# Substitutions in a minibinder against ribosomal protein uL11

The target was large ribosomal subunit protein uL11 from Candidatus Parvarchaeota.

Target sequence: MKVKVKLIIEGGKATPAPPLGPKITQLGLKSPEVVKKINDATKDYEGLKVPVEIEVDKQTKEYSVKVYSPPTSQLLIKAAKLEKGFGDRKESASISFDMVKEIAKQKLPNSLAKTEQGVINEILGSCVSMGLKVDGKDPREFIKKQG

Starting binder: GSGERLEELKEFAEMVTDYAEELFDAIQDEDEEEARRVIRGLRRLVRRFIRRNGSRALRAMVEEAFEMAINFLEDEEEREELRRYLREVLELFQ

Co-folded model of the target and the binder:
């Protein structure tokens, strides 16, 4: 009775144009309505590719939209640009440790790491790989061992 | 500078994720010809960026984009097919 449609869309910028609109219409749903709900649900991920699942009950036409987390590197780049979004020329890109923690909380439900600290350490590793500093310092200074 | 590197990494991350989406779609559609076309394009992208950037970040971005798509597939055979494609791309990072 229920059908799932899995899509990867640009957050906040889904449109009823092909290929999304026709897929929604084939489910018996109104494309503009569903697109609006997708955009509302993915607003915090504007400009990022976001996995989205639509589950539809074919008899009742009730549906739900589930949003999954974008890749960590995209979240980090977005955060770094917001910190530097004033057009600063700069020596090296940096994000705050508070932002690292916020991203970790976003990632934890879908992460293989079992603790928030584990996810934080993974994110810090990504920062090292990307050449991002954390609070202007080497991200490795923030890594904590399980203890 | 680091601003230019971040913009290049942003471009790469966006393009790799686009390729992962295309590959996800091709696998769901059982369109092997399209999947191979996507992989050829992605390998070309990776080669271009490796020349100008440290490969550690690029490899991680590829892995993240593919894991997003792999975890989103429901069929284990589709997941294994996508993992095989991932390995074809990762060999460029040797």
């Amino acid at each position: 009775m229920k059908v799932k449609v899995k899509l990867i869309i640009e957050g906040g910028k889904a449109t009823p144009a092909p290929p999304l609109g026709p897929k929604i219409t084939q489910l018996g749903l109104k494309s503009p309505e569903v697109v609006k709900k997708i955009n509302d649900a993915t607003k915090d991920y504007e400009g990022l590719k976001v996995p989205v699942e639509i589950e539809v009950d074919k008899q009742t036409k009730e549906y739900s939209v589930k949003v999954y987390s974008p890749p960590t590197s995209q979240l980090l780049i977005k955060a770094a640009k917001l910190e530097k979004g004033f057009g600063d020329r700069k020596e090296s890109a940096s994000i705050s440790f508070d932002m690292v923690k916020e991203i970790a909380k976003q990632k934890l439900p879908n992460s293989l790491a079992k603790t928030e600290q584990g996810v934080i350490n993974e994110i810090l590793g990504s920062c090292v790989s990307m050449g991002l500093k954390v609070d202007g310092k080497d991200p490795r200074e923030f890594i904590k061992k399980q203890g | 500078g680091s601003g230019e590197r971040l913009e290049e990494l942003k471009e790469f991350a966006e393009m790799v994720t686009d390729y992962a989406e295309e590959l996800f779609d091709a696998i769901q559609d059982e369109d092997e010809e399209e999947a191979r076309r996507v992989i050829r394009g992605l390998r070309r992208l990776v080669r271009r960026f490796i020349r100008r950037n440290g490969s550690r970040a690029l490899r991680a971005m590829v892995e993240e984009a593919f894991e997003m798509a792999i975890n989103f597939l429901e069929d284990e055979e589709e997941r294994e097919e996508l993992r095989r494609y991932l390995r074809e791309v990762l060999e460029l990072f040797q």

All structures and binding outcomes here were predicted by computer, and none was measured.

## Step 1: Ala60 to Lys and Phe72 to Gln

In the starting binder, Ala60 had no stable contact, while Phe72 lay against target Lys6, Pro51, Val52, Glu53 and Tyr68. The double substitution was predicted to bind far better and became the template, the design on which further substitutions were made.

Gln72 hydrogen-bonded to the backbone of target Leu7 and Val52, while Lys60 only grazed target Glu122 and Ser126. An amide plausibly suits these strands because it can both donate and accept hydrogen bonds, although neither change was tested alone.

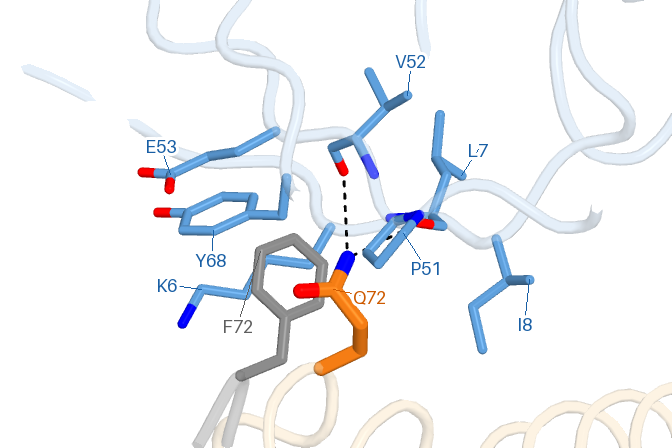
Phe72 to Gln near target Lys6, Leu7, Pro51 and Val52, with the old side chain gray, the new one orange and target residues blue. Throughout, dashed lines are the polar contacts of just the one model drawn; the text goes by what most predictions agree on, which may be fewer bonds.

## Step 2: Glu4 to Arg and Ala13 to Leu

Binder Glu4 had no lasting partner, and Ala13 skimmed target Ser73, Gln74 and Ile77. Versus the template, the variant was predicted to be an equally good binder and was set aside.

Arg4 stayed free. Leu13 packed against all three residues, but binder Thr17 lost its hydrogen bond to target Gln74, perhaps cancelling the benefit.

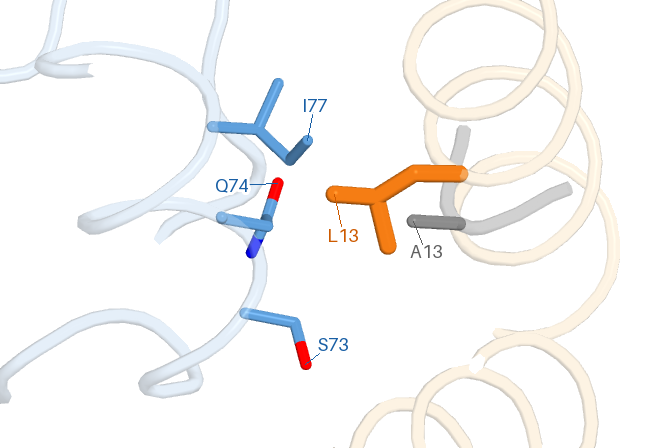
Ala13 to Leu beside target Ser73, Gln74 and Ile77.

## Step 3: Arg5 to Tyr

Binder Arg5 hydrogen-bonded to the backbone of target Ser129. In the model, the tyrosine variant behaved as a compromised binder, so the template stayed.

Tyr5 bonded to the backbone of target Met130 instead. Binder Leu9 and Met61 lost their packing on that methionine, which may have outweighed gains elsewhere.

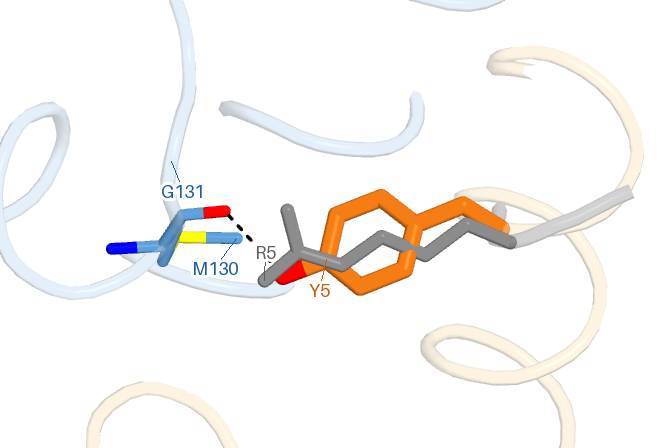
Arg5 to Tyr near target Met130 and Gly131, with the old binder overlaid on the new pose.

## Step 4: Glu64 to Asp

Binder Glu64 touched target Thr72 and hydrogen-bonded to the backbone and side chain of target Ser73. According to the prediction, aspartate made the binder better at holding the target, and it entered the template.

Asp64 kept those bonds and packed against Ser73 itself. Being shorter, it may lose less flexibility when anchoring the start of this target helix.

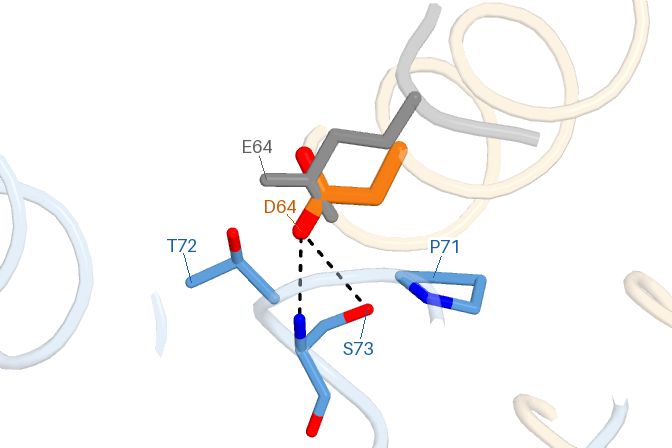
Glu64 to Asp beside target Pro71, Thr72 and Ser73.

## Step 5: Arg5 to Tyr

In the new template, Arg5 only brushed target Met130 and Gly131. The binder bearing tyrosine performed like the template in the prediction and was not kept.

Tyr5 lay against target Lys90 and bonded to the backbone of target Met130. This time no packing was lost, suggesting that a substitution's cost depends on its surroundings.

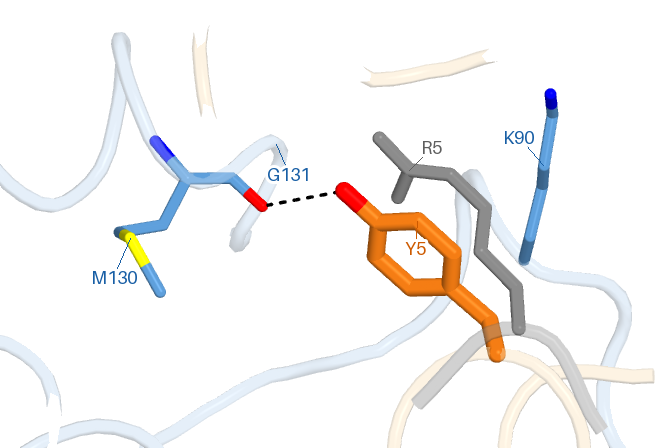
Arg5 to Tyr near target Lys90, Met130 and Gly131.

## Step 6: Phe24 to Tyr and Met61 to Ile

Binder Phe24 rested on target Leu7 and Ile8, and binder Met61 on target Met130. The variant's affinity was estimated to be close to that of the template, which was retained.

Ile61 reached target Ile77 as well as Met130, whereas Tyr24 merely grazed target Lys6. Hydrophobic packing gained in one place may have balanced that lost in the other.

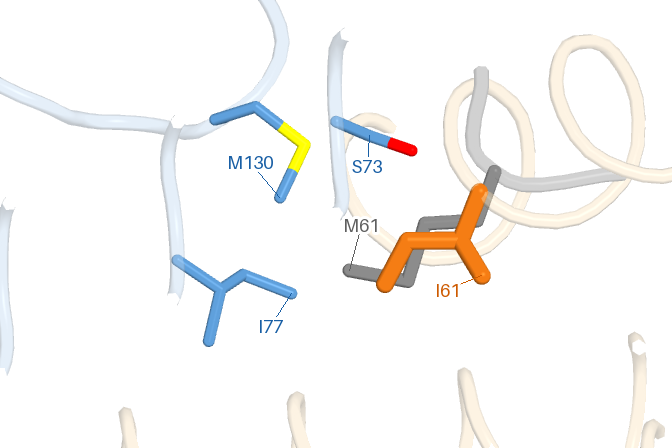
Met61 to Ile among target Ser73, Ile77 and Met130.

## Step 7: Lys60 to Val

Binder Lys60 now hydrogen-bonded to target Ser126 and lay along Ser126, Ser129 and Met130. The computed comparison with the template came out even, and lysine stayed.

Val60 kept only the contact with target Met130, so the lysine's hydrogen bond probably added little.

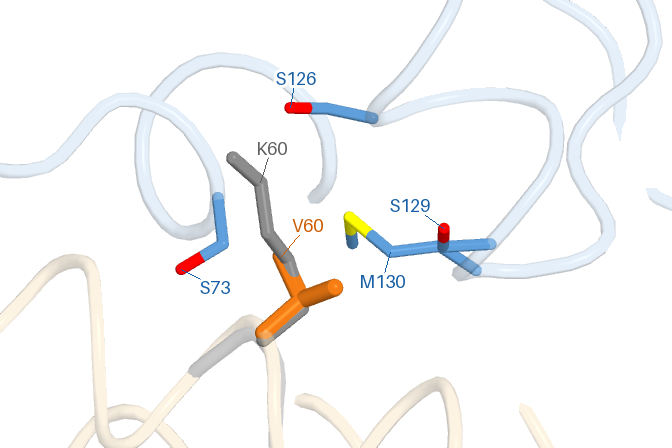
Lys60 to Val near target Ser126, Ser129 and Met130.

## Step 8: Gly3 to Glu and Met61 to Ile

Binder Gly3 scarcely reached target Lys84, and binder Met61 rested on target Met130. Versus the template, this variant was predicted to be the stronger binder, and both substitutions were carried forward.

Glu3 found no steady partner and Ile61 stayed on target Met130, while binder Ala13 and Thr17 gained hydrogen bonds to target Gln74. The first helix may have seated better, but neither substitution could be credited alone.

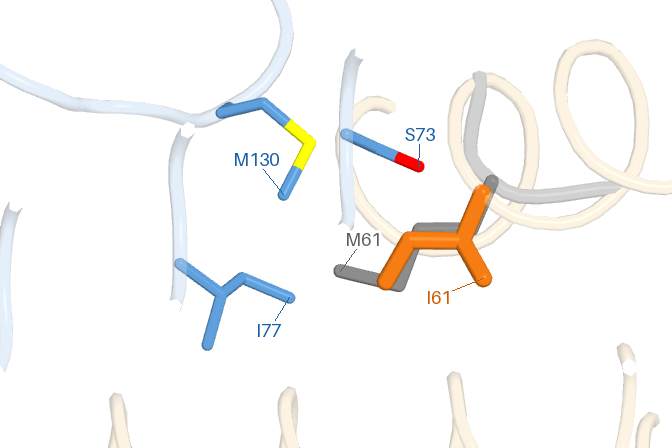
Met61 to Ile beside target Ser73, Ile77 and Met130.

## Step 9: Ser2 to Ala and Arg5 to Tyr

Binder Ser2 touched target Ser92 and bonded to the target backbone at Glu91, as binder Arg5 did at Met130. The modelled variant behaved as a binder equivalent to the template and was dropped.

Ala2 met target Phe86 and Ala93 and formed a backbone hydrogen bond with target Asp88. Tyr5 kept the Met130 bond and reached target Lys90. This end of the binder seemed to accept alternative arrangements.

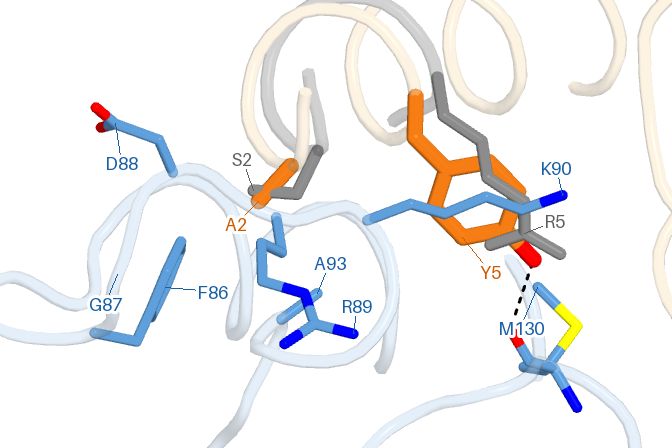
Ser2 to Ala and Arg5 to Tyr near target Phe86, Asp88, Lys90, Ala93 and Met130.

## Step 10: Lys10 to Ala and Gln72 to Met

Binder Lys10 lay across target Ile77 and Lys81. Binder Gln72 touched target Lys6 and Pro51 and bonded to the target backbone at Leu7 and Val52. According to the prediction, the pair made the binder no better or worse at holding the target, and the template stood.

Ala10 made only faint contact. Met72 lost the backbone bonds but reached target Tyr68, and binder Glu74 gained a salt bridge with target Lys6, possibly compensating.

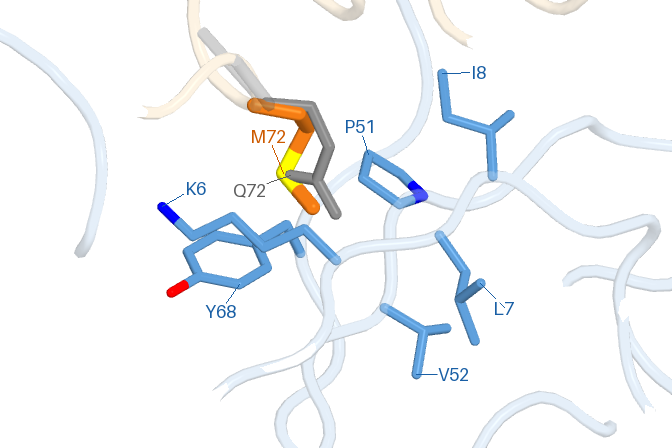
Gln72 to Met near target Lys6, Pro51 and Tyr68.

## Step 11: Asp64 to Glu and Gln72 to Met

Binder Asp64 touched target Pro71 and bonded to target Ser73, while binder Gln72 bridged the two target strands. The binder bearing both substitutions underperformed the template in the prediction and was discarded.

Glu64 still bonded to target Ser73, but Met72 lost the strand bonds without gaining a partner. Given step 4, the longer acid probably contributed to the decline.

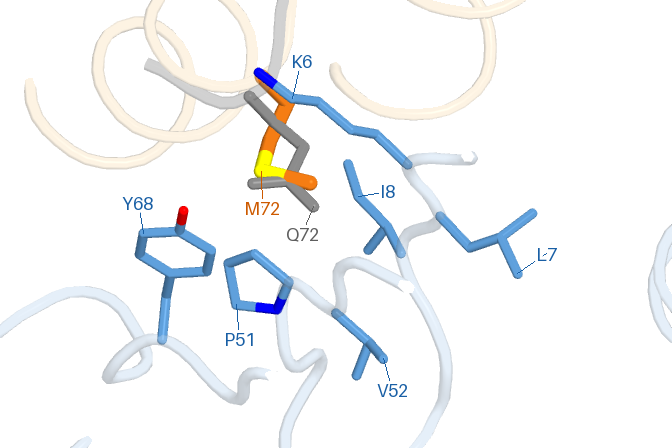
Gln72 to Met beside target Lys6, Leu7, Pro51 and Val52.

## Step 12: Ala35 to Gly

Ala35, in the binder's second helix, had no stable target contact. The variant's affinity was estimated to be near the template's, and alanine stayed.

Gly35 made no contact either, the likely reason that little changed.

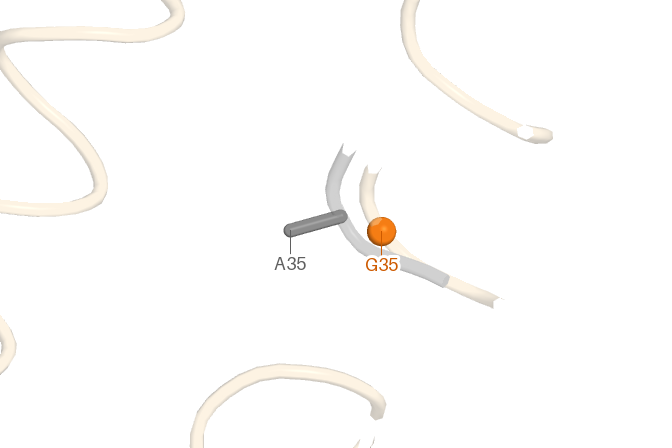
Ala35 to Gly, with no target residue near enough to draw.

## Step 13: Glu14 to Asn and Met68 to Phe

Binder Glu14 grazed target Gly47 and Gln74, while binder Met68 nestled among target Ile8, Lys49, Pro51 and Pro71. Set against the template, the variant was computed to be far worse and was rejected.

Asn14 remained peripheral. Phe68 held only the two prolines, and binder Phe24 lost its packing on target Ile8. A rigid ring may fit here less well than flexible methionine, though its effect was not isolated.

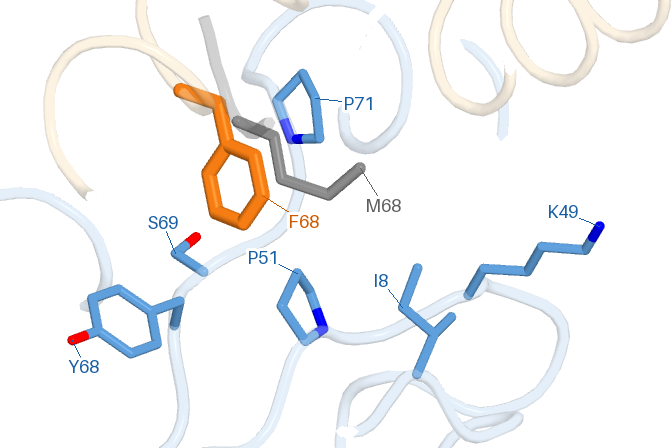
Met68 to Phe among target Ile8, Lys49, Pro51 and Pro71.

## Step 14: Ala13 to Leu and Glu21 to Lys

Binder Ala13 bonded through its backbone to target Gln74. Binder Glu21 touched target Ile8 and formed a salt bridge with target Lys49. Versus the template, the variant was expected to bind equally well and was not adopted.

Leu13 packed against target Ser73, Gln74 and Ile77, and Lys21 bonded to the backbone of target Ile8. These gains perhaps offset the lost salt bridge and hydrogen bond.

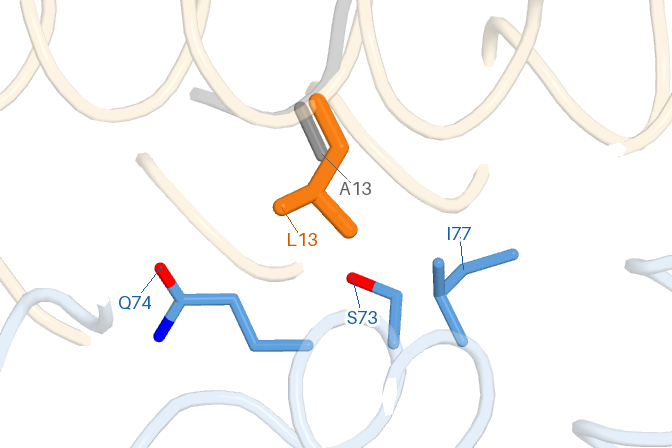
Ala13 to Leu near target Ser73, Gln74 and Ile77.

## Step 15: Lys10 to Gly and Thr17 to Gly

Binder Lys10 lay on target Ile77 and Lys81, while binder Thr17 touched target Lys49 and bonded to target Gln74. In the model, the variant behaved as an improved binder and became the template.

Both glycines made only slight contact, while binder Ile61 gained packing on target Ile77. Removing bulk may have let the helices settle, but the contacts did not clearly explain the gain, and glycine usually destabilizes helices.

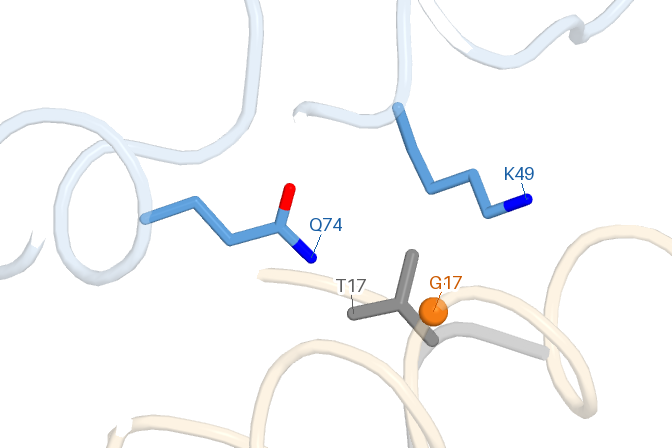
Thr17 to Gly near target Lys49 and Gln74.

## Step 16: Arg5 to Ala and Met68 to Phe

Binder Arg5 bonded to the backbone of target Met130, and binder Met68 sat among target Ile8, Lys49, Pro51 and Pro71. According to the prediction, the pair made the binder far worse at holding the target, so neither was kept.

Ala5 lost the bond. Phe68 kept methionine's partners and added target Val50 and Pro70, so more contacts need not mean a better fit. Together with step 13, this cast suspicion on the ring, although losing Arg5 may also have mattered.

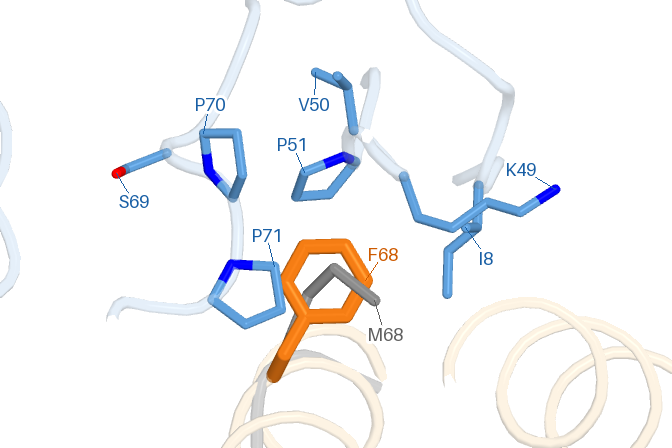
Met68 to Phe among target Ile8, Lys49, Val50, Pro51, Pro70 and Pro71.

## Step 17: Glu7 to Arg and Gln72 to Met

Binder Glu7 formed a salt bridge with target Lys81, and binder Gln72 bonded to the backbone of target Leu7 and Val52. The binder bearing both substitutions was predicted to perform like the template, which remained.

Those polar links disappeared, but Met72 packed against target Lys6, Pro51, Val52 and Tyr68, which may have made up the difference.

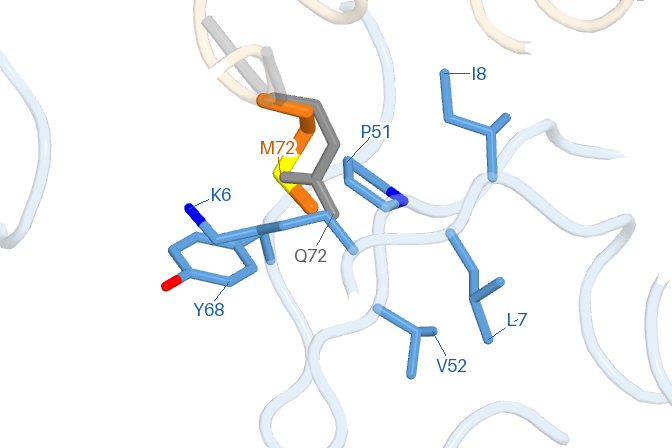
Gln72 to Met among target Lys6, Pro51, Val52 and Tyr68.

## Step 18: Arg56 to Gln

Binder Arg56 rested on target Ser129, near the like charge of target Arg140. The variant's affinity was estimated to be similar to the template's, and arginine stayed.

Gln56 kept the serine contact without the charge, suggesting that any repulsion had cost little.

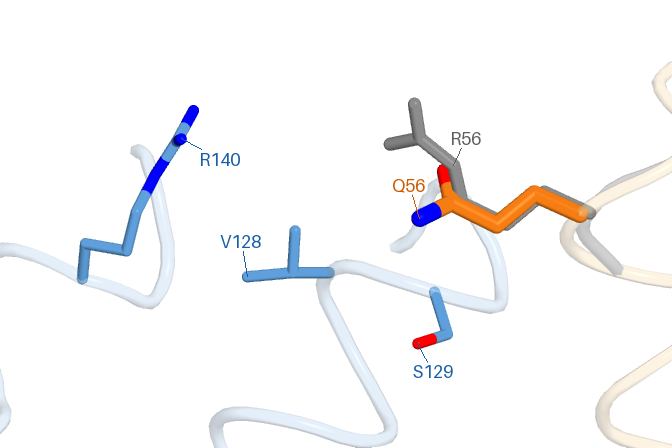
Arg56 to Gln near target Val128, Ser129 and Arg140.

## The final design

The best design was the template from step 15, predicted to bind far better than the start through a confidently modelled interface. It carried Gly3 to Glu, Lys10 to Gly, Thr17 to Gly, Ala60 to Lys, Met61 to Ile, Glu64 to Asp and Phe72 to Gln.

Final binder: GSEERLEELGEFAEMVGDYAEELFDAIQDEDEEEARRVIRGLRRLVRRFIRRNGSRALRKIVEDAFEMAINQLEDEEEREELRRYLREVLELFQ

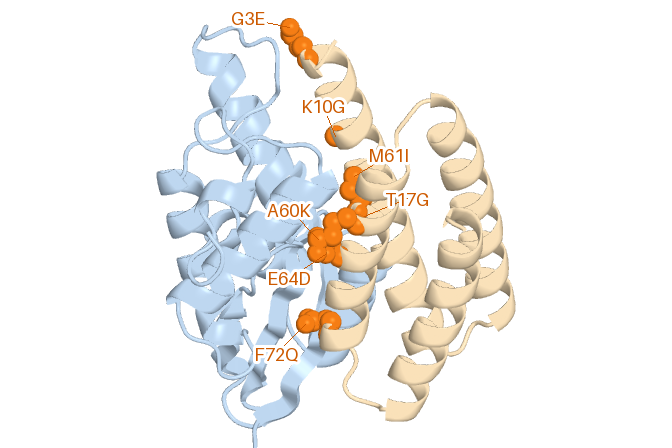
The final complex, with the target pale blue, the binder pale orange and side chains that differ from the start as orange spheres.

## What this target wants from a binder

On the binder's third helix, the predictions favored a short acid at 64 bonding to target Ser73, a hydrophobic residue at 61 against target Ile77 and Met130, and flexible methionine at 68 among target Ile8, Pro51 and Pro71. Glutamine at 72 suited the target's strand backbone, although methionine was tolerated in some pairings.

On the first helix, the favored design had glycines at 10 and 17, Phe24 against target Leu7 and Ile8, Arg5 at the backbone of target Met130, and acids facing target Lys23, Lys49 and Lys81. The salt bridges from binder positions 7 and 21 appeared replaceable.

The predictions argued against lengthening the acid at 64, found no benefit in tyrosine at 5, and most strongly disfavored the two variants containing phenylalanine at 68.